The target is acyl-coenzyme A thioesterase 13 isoform X2, from Schizophora.

Target sequence: MFKVTGGGDGRCIGEFRVAKSHLNAAGTLHGGFIATIVDHVTSYALMSTDSHPGTSVDLRVSYMSPAKESDDVIVDATTLKVGKSLAFIDCVLRKKSDGTIIAKGGQTKYVNFKK

Starting minibinder: DALEEAREIYNEVIRFYSSLKRRLERQENPNDSTRAALRALEEAEERSREEFFKLIESNFAKGNDDDDVEEFLESFYSIFDEVLVEVFKAMSNQ

Predicted structure:
């Protein structure tokens, strides 16, 4: 259900709507699902560069505010740097309605592979 | 204004998928999954252009309301539903 709404050249921005299947027992957007979104969308951002897709070195998520069923969530990932061995990608999730930061995260990927 | 927002979304989404297409086009001796992803991208670009052109023609003939633009955006996004998955598979199988 994630849909790309823009990007290119190291950026991927898109959105999804929170469904019941995304919720934890407390009725808010599950932290594990957020981590999966960060992993995927940072990878999409890197794929829009000339870099090898690479393999994950680390994945980081800081959870800042809850989101609820039917909230629209903007996911915005940007490749910060593509080095010879490492690529660094950041990601922010925000509520579309008011811009509240739901989570911030990112990924470091090892990209030193032969093409 | 809803039409102008739709145009901006159209341009930005196409820019993103064009970046993926350029990346795949640089591969030497593409395998079957790369060729499939490229076909999917090219078909999606063509179909999305046709859908956007229909929205523009409708606006020129009778104007558009917010429902017309929302219907366009839903159709437009659905064109790409499987494309991102295919591209990810092609790049992961390299």
């Amino acid at each position: 259900m994630f849909k790309v709404t823009g990007g290119g050249d190291g950026r991927c921005i898109g959105e999804f709507r929170v469904a019941k299947s995304h919720l934890n027992a407390a009725g808010t957007l599950h932290g594990g699902f957020i981590a999966t979104i960060v992993d995927h969308v940072t990878s999409y951002a890197l794929m829009s560069t000339d870099s090898h897709p690479g393999t994950s070195v680390d994945l980081r998520v800081s959870y800042m505010s809850p989101a609820k069923e039917s909230d629209d969530v903007i996911v915005d990932a940007t490749t910060l740097k593509v080095g010879k061995s490492l690529a660094f990608i950041d990601c922010v999730l925000r509520k579309k309605s008011d811009g509240t930061i739901i989570a911030k995260g990112g990924q470091t990927k090892y990209v030193n592979f032969k093409k | 204004d809803a039409l102008e927002e739709a145009r901006e979304i159209y341009n930005e989404v196409i820019r993103f998928y064009s970046s993926l297409k350029r990346r795949l086009e640089r591969q030497e001796n593409p395998n079957d999954s790369t060729r499939a992803a490229l076909r999917a991208l090219e078909e999606a670009e063509e179909r999305s252009r046709e859908e956007f052109f229909k929205l523009i023609e409708s606006n020129f003939a009778k104007g558009n309301d917010d429902d017309d633009v929302e219907e366009f955006l839903e159709s437009f996004y659905s064109i790409f539903d499987e494309v991102l998955v295919e591209v990810f598979k092609a790049m992961s199988n390299q």

Every structure and outcome here is a computed prediction, and none has been tested by experiment.

Is there any binding penalty from giving the binder glycine in place of Glu12, isoleucine in place of Ser19 and glutamate in place of Arg47?

Prediction: None; it's a bonus. Ile19 keeps serine's contact with target Ser48 and also reaches Gly8. Binder position 12 still only grazes the target, and 47 has no lasting contact. The binder's Arg23 gains a hydrogen bond to the backbone of target Thr49, while its Arg22 loses a salt bridge to target Asp9. No single edit can claim the gain, and all three enter the reference, the best design so far.

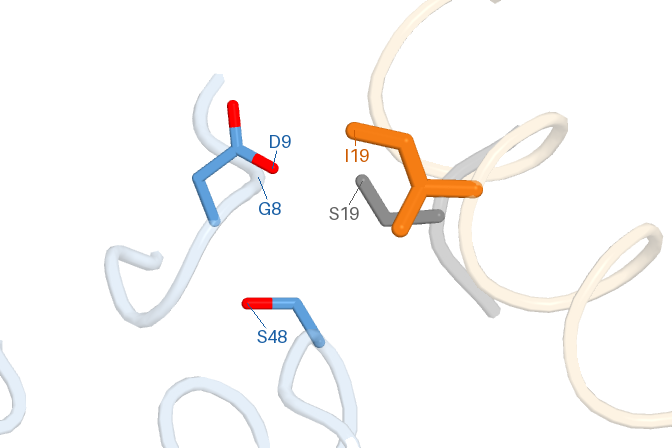
Isoleucine in place of Ser19 near target Gly8, Asp9 and Ser48, with the old side chain gray, the new one orange and target residues blue. Dashes in these pictures mark polar contacts in a single prediction; only those that persist from model to model count as bonds in the text.

If we swap in histidine in place of Phe88 and methionine in place of Ser92, does the binder hold on any differently?

Prediction: Yes, it holds on better. His88 rests against target Met47 and Pro53, as phenylalanine did. Met92 settles onto target His52 and Pro53, which serine only brushed, so its longer, greasy side chain may be what helps. This mutant becomes the reference.

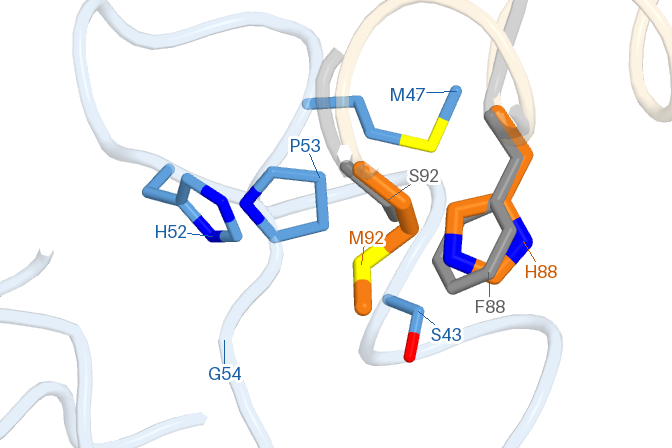
Histidine in place of Phe88 and methionine in place of Ser92, with target Met47, His52 and Pro53.

With methionine in place of Arg15 and glycine in place of Leu84, would binding suffer?

Prediction: Yes, badly, and no reliable bound arrangement emerges. In the reference, Arg15 bonds to the target's Gly7 backbone and pairs with its Asp9, while Leu84 leans on target Tyr44. Methionine lacks the charge and glycine has no side chain, so either loss could matter. Neither edit is kept.

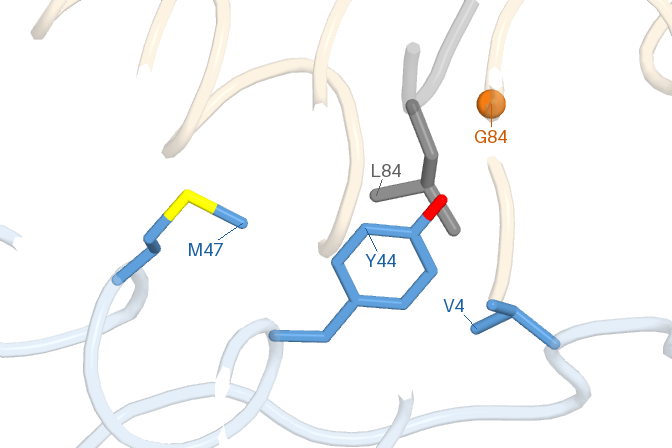
Glycine in place of Leu84, with target Val4, Tyr44 and Met47.

So if I introduce tyrosine in place of Arg15 and proline in place of Phe16, does binding go down?

Prediction: Yes, it drops steeply, leaving the binder's placement uncertain. Phe16 normally nestles among target Val4, Gly6, Gly7, Cys12 and Ser48. Proline removes that aromatic ring and probably distorts the first helix, while tyrosine cannot replace arginine's salt bridge. The reference stands.

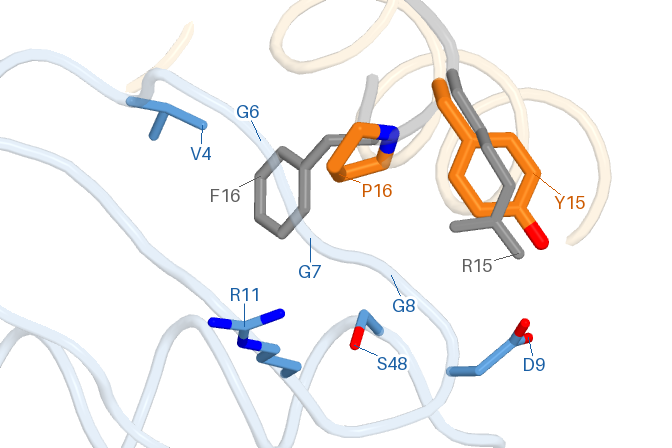
Tyrosine in place of Arg15 and proline in place of Phe16, overlaid on the reference pose near target Val4, Gly7 and Asp9.

Is the mutant with lysine in place of Arg15 and tryptophan in place of His88 worse at binding than the reference?

Prediction: No, it is about equivalent. Lys15 stays positive but only skims target Gly7 and Asp9. Trp88 keeps histidine's contacts and spreads onto target His40, Ser43 and Tyr44. A loss at one site may cancel a gain at the other, and neither edit is carried forward.

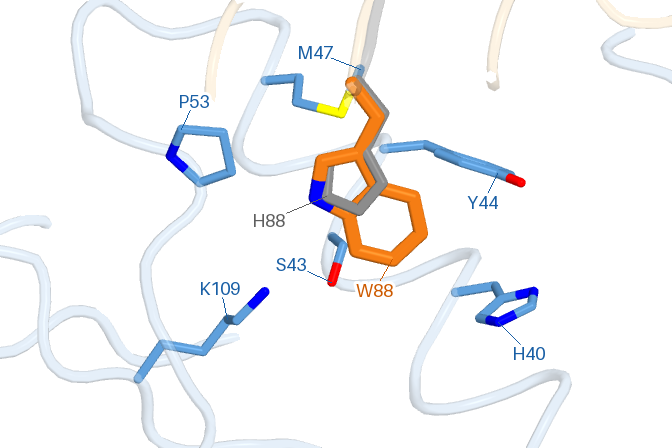
Tryptophan in place of His88, with target His40, Ser43, Tyr44, Met47 and Pro53.

Any binding penalty from isoleucine in place of Arg26 and phenylalanine in place of Leu84?

Prediction: Yes, a heavy one, with no convincing docked structure. Isoleucine gives up the salt bridge to target Asp50, and a rigid ring may fit against target Tyr44 less easily than leucine does. Both edits are dropped.

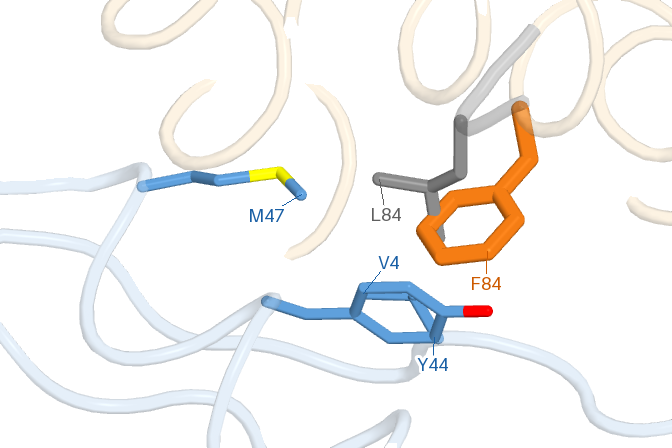
Phenylalanine in place of Leu84, with target Val4, Tyr44 and Met47.

If we put glutamate in place of Arg23 and tyrosine in place of Leu84, does the binder's grip change?

Prediction: Yes, it loses much of its hold and cannot be placed reliably. Arg23 donates hydrogen bonds to the target backbone at Met47, Thr49 and Ser51, which glutamate cannot do. Tyrosine may also crowd target Tyr44. We keep the reference.

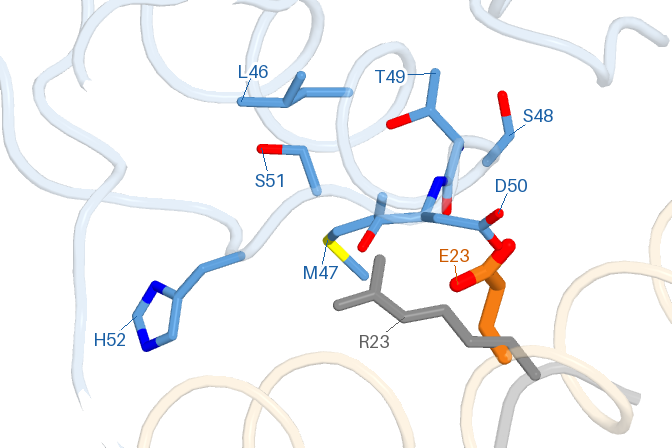
Glutamate in place of Arg23, overlaid on the reference pose near target Met47, Thr49, Asp50 and Ser51.

Would binding suffer with threonine in place of Phe16 and phenylalanine in place of Tyr77?

Prediction: Yes, severely, and the bound position is unclear. Threonine is probably too small to span the target patch from Val4 to Ser48. Binder Tyr77, which lies against target Lys3 and Thr5, loses only its hydroxyl, though that could contribute too. The mutant is set aside.

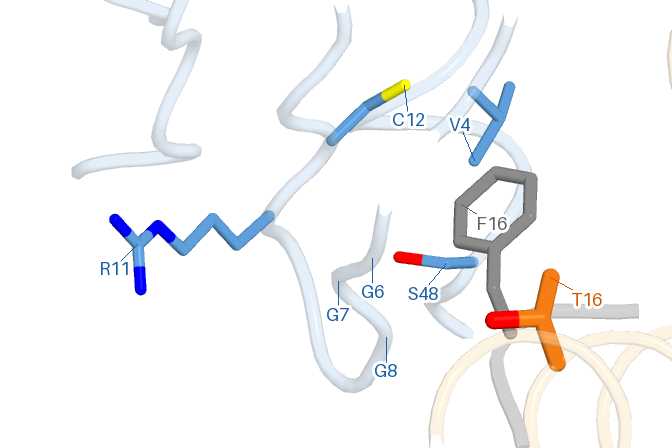
Threonine in place of Phe16, overlaid on the reference pose near target Val4, Gly7, Cys12 and Ser48.

If I introduce phenylalanine in place of Tyr17, isoleucine in place of Val87 and phenylalanine in place of Met92, does binding go down?

Prediction: Yes, it falls a long way. Phe17 and Ile87 preserve the contacts with target Val4 and Met47, respectively. But Phe92 leaves target His52 and Pro53 and merely grazes Ser43, while binder His88 shifts from target Met47 and Pro53 to His40. Disturbed packing along the third helix is a plausible cause, and none of the edits stays.

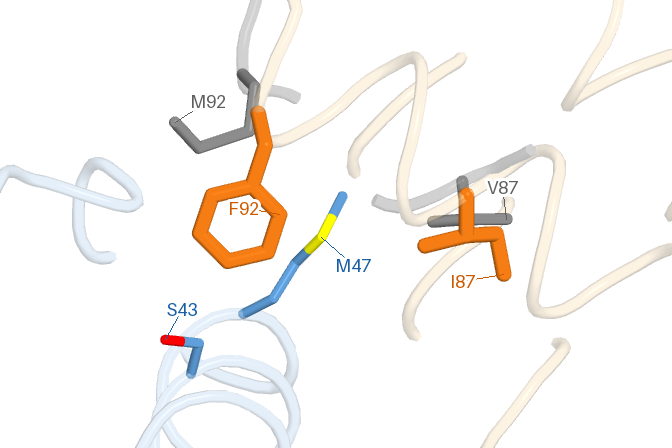
Phenylalanine in place of Met92 and isoleucine in place of Val87 near target Ser43 and Met47, with the old binder overlaid on the new pose.

Does a mutant with methionine in place of Ile9, tyrosine in place of Val13 and tyrosine in place of His88 bind worse than the reference?

Prediction: Yes, far worse, with no trustworthy complex. Val13 sits against target Thr5, which Ile9 just brushes, and tyrosine may be too bulky there. Binder position 88, beside target Met47 and Pro53, has already accommodated large rings, making size a less likely problem at that site. The reference is unchanged.

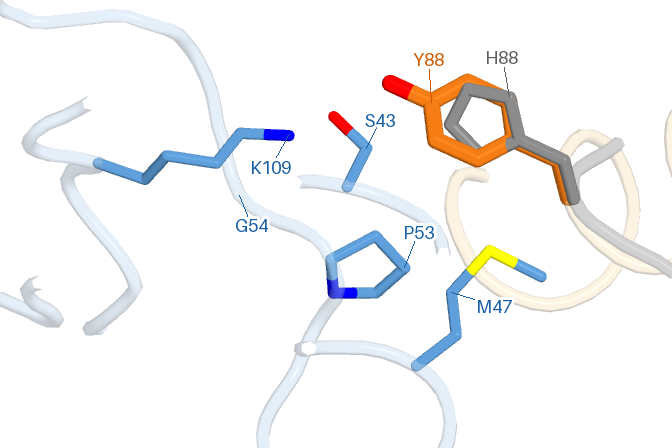
Tyrosine in place of His88, with target Ser43, Met47 and Pro53.

Is there a binding penalty for tyrosine in place of Phe16 and leucine in place of Tyr77?

Prediction: Yes, a large one, and the binder finds no clear seat. The added hydroxyl may lack room where Phe16 meets target Gly6 and Gly7, while leucine removes the ring lying on target Lys3 and Thr5. The effects cannot be separated, and both edits are discarded.

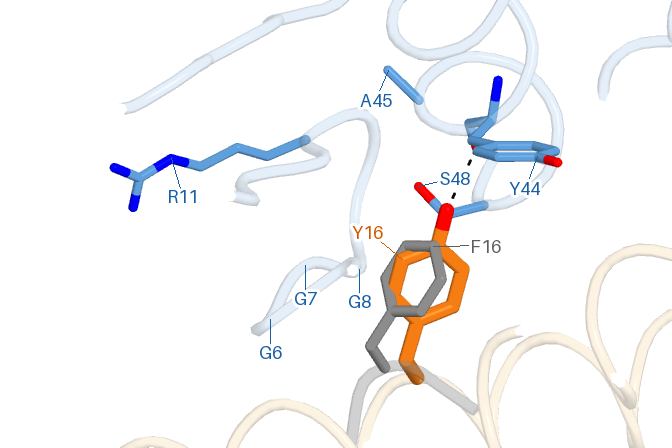
Tyrosine in place of Phe16, with target Gly6, Gly7, Tyr44 and Ser48.

If we use leucine in place of both Phe16 and Ile19, does the binder hold on any differently?

Prediction: Yes, its hold is much weaker. Leu16 reaches only target Gly7, and Leu19 keeps target Ser48 but loses Gly8. Binder Tyr17 and Leu20 also come away from target Val4 and Ser48, respectively. Being hydrophobic seems insufficient here without the matching shape, and the reference stays.

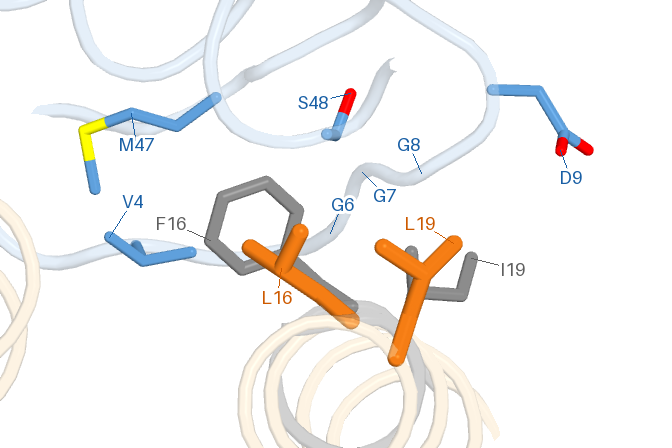
Leucine in place of Phe16 and Ile19, with target Val4, Gly7, Gly8 and Ser48.

With aspartate in place of Phe16 and alanine in place of Leu84, would binding suffer?

Prediction: Yes, greatly, with no dependable picture of the complex. Aspartate brings a charge to the largely nonpolar site around target Val4 and Cys12, and alanine probably falls short of target Tyr44. Neither is retained.

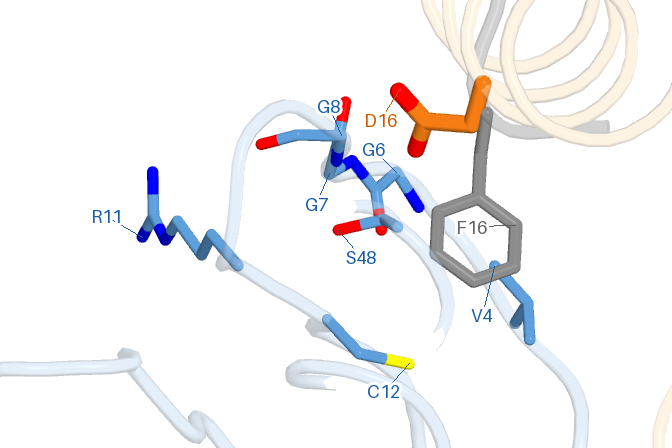
Aspartate in place of Phe16, overlaid on the reference pose near target Val4, Gly7, Cys12 and Ser48.

So if I introduce asparagine in place of Arg23 and glutamate in place of Arg26, does binding go down?

Prediction: No, it goes up. Asn23 keeps the hydrogen bonds to the target backbone at Met47, Thr49 and Ser51, packs against Met47 and adds a bond to target Lys115. The charge reversal at binder position 26 trades a salt bridge with target Asp50 for one with Lys115, whose backbone also bonds to that of binder Glu28. Engaging this lysine appears to outweigh the packing lost by binder Val87 and His88. This mutant is the new reference.

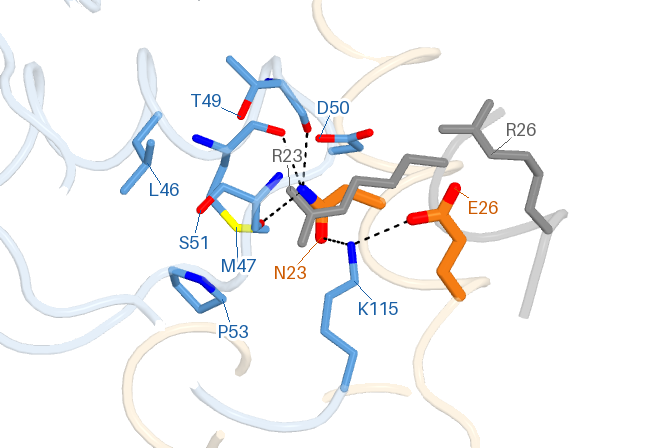
Asparagine in place of Arg23 and glutamate in place of Arg26, with target Met47, Thr49, Asp50, Ser51 and Lys115.

Is binding worse than the reference's with methionine in place of Tyr17, tyrosine in place of Leu24 and leucine in place of Val85?

Prediction: Yes, much worse, and the docking is uncertain. Tyr17 and Leu24 cover target Val4 and Met47, respectively, while Val85 makes no consistent contact. Reshaping those hydrophobic contacts may spoil the fit, but no culprit is isolated. All three edits are left behind.

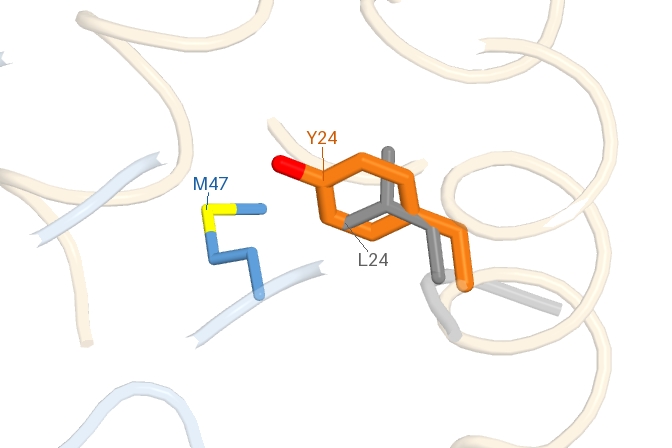
Tyrosine in place of Leu24, with target Met47.

Any binding penalty from isoleucine in place of Val13 and tryptophan in place of Glu26?

Prediction: Yes, a steep one. Ile13 still meets target Thr5, but Trp26 lies against target Lys115 without a salt bridge. Binder Arg15, Phe16 and Ile19 lose their respective contacts with target Gly7, Tyr44 and Gly8. New contacts from binder Val87 and His88 apparently cannot compensate, so the reference stands.

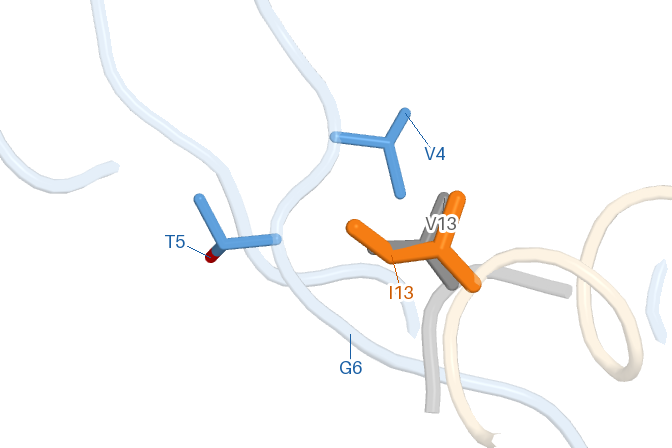
Isoleucine in place of Val13, with target Val4, Thr5 and Gly6.

If we put serine in place of Ile19 and aspartate in place of Asn59, does the binder hold on any differently?

Prediction: Yes, it grips better. Ser19, the starting residue, touches target Ser48, and binder Phe16 takes over the contact with target Gly8. Binder Gly12 gains a backbone hydrogen bond with target Gly7, and binder Asn23 another bond to target Lys115. The smaller serine may let the helix settle closer, although Asp59, with no stable target contact, could also contribute. Both edits join the reference.

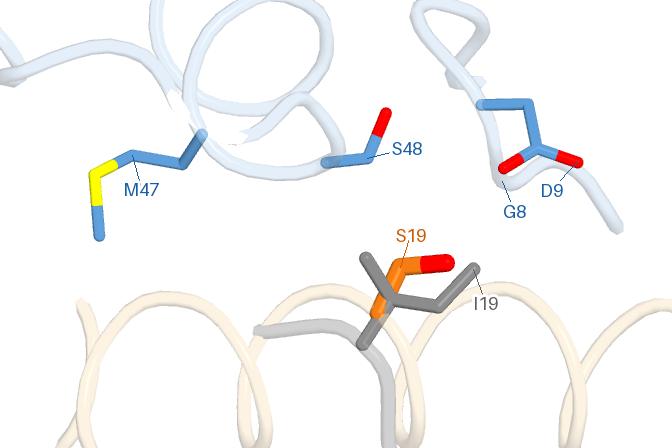
Serine in place of Ile19, with target Gly8, Asp9, Met47 and Ser48.

Would binding suffer with proline in place of Gly12 and tyrosine in place of Phe16?

Prediction: Yes, sharply, with no credible bound arrangement. Proline may bend the helix where Gly12 bonds to target Gly7, and tyrosine again adds a hydroxyl to a closely surrounded ring. Neither edit is adopted.

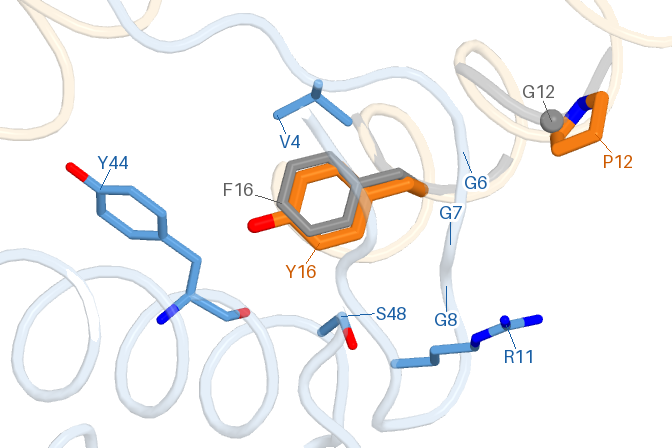
Proline in place of Gly12 and tyrosine in place of Phe16, overlaid on the reference pose near target Val4, Gly7, Gly8 and Tyr44.

The best design overall is therefore: DALEEAREIYNGVIRFYSSLKRNLEEQENPNDSTRAALRALEEAEEESREEFFKLIESDFAKGNDDDDVEEFLESFYSIFDEVLVEVHKAMMNQ

It differs from the start by Gly12, Asn23, Glu26, Glu47, Asp59, His88 and Met92. Its interface is modelled with confidence, and it is predicted to bind far better than the starting design.

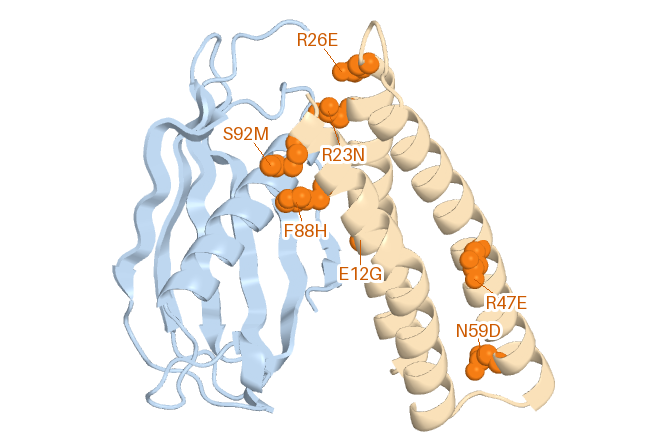
The final complex, with the target pale blue, the binder pale orange and side chains that differ from the start as orange spheres.

So what does this target want? The predictions favor a first helix built around Phe16, whose ring meets target Val4, Gly7, Gly8, Cys12, Tyr44 and Ser48. Every mutant replacing it fares far worse, though each carries another edit. Nearby, they favor small residues at binder positions 12 and 19, a compact Val13 against target Thr5, and Arg15 bonding to the target backbone. Binder Tyr17, Leu20 and Leu24 supply packing around target Val4 and Met47. Toward the helix's end, the preference turns polar: a hydrogen bond donor at 23 for the target backbone, together with glutamate at 26 for target Lys115.

On the binder's third helix, the predictions favor Tyr77 against target Lys3 and Thr5, a medium-sized Leu84 against target Phe2 and Tyr44, and Met91 over target Met47 and Pro53. Position 88 appears more tolerant, its histidine ending up against target His40 and hydrogen bonded to Tyr44. Binder Met92 arrives with a predicted gain but is not among the final contacts.

The changes to avoid, all inferred from combined edits, are proline in the first helix, replacing Phe16 or Tyr77, shrinking or enlarging Leu84, adding bulk at 13, and giving up the hydrogen bond donor at 23 or the salt bridge at 26.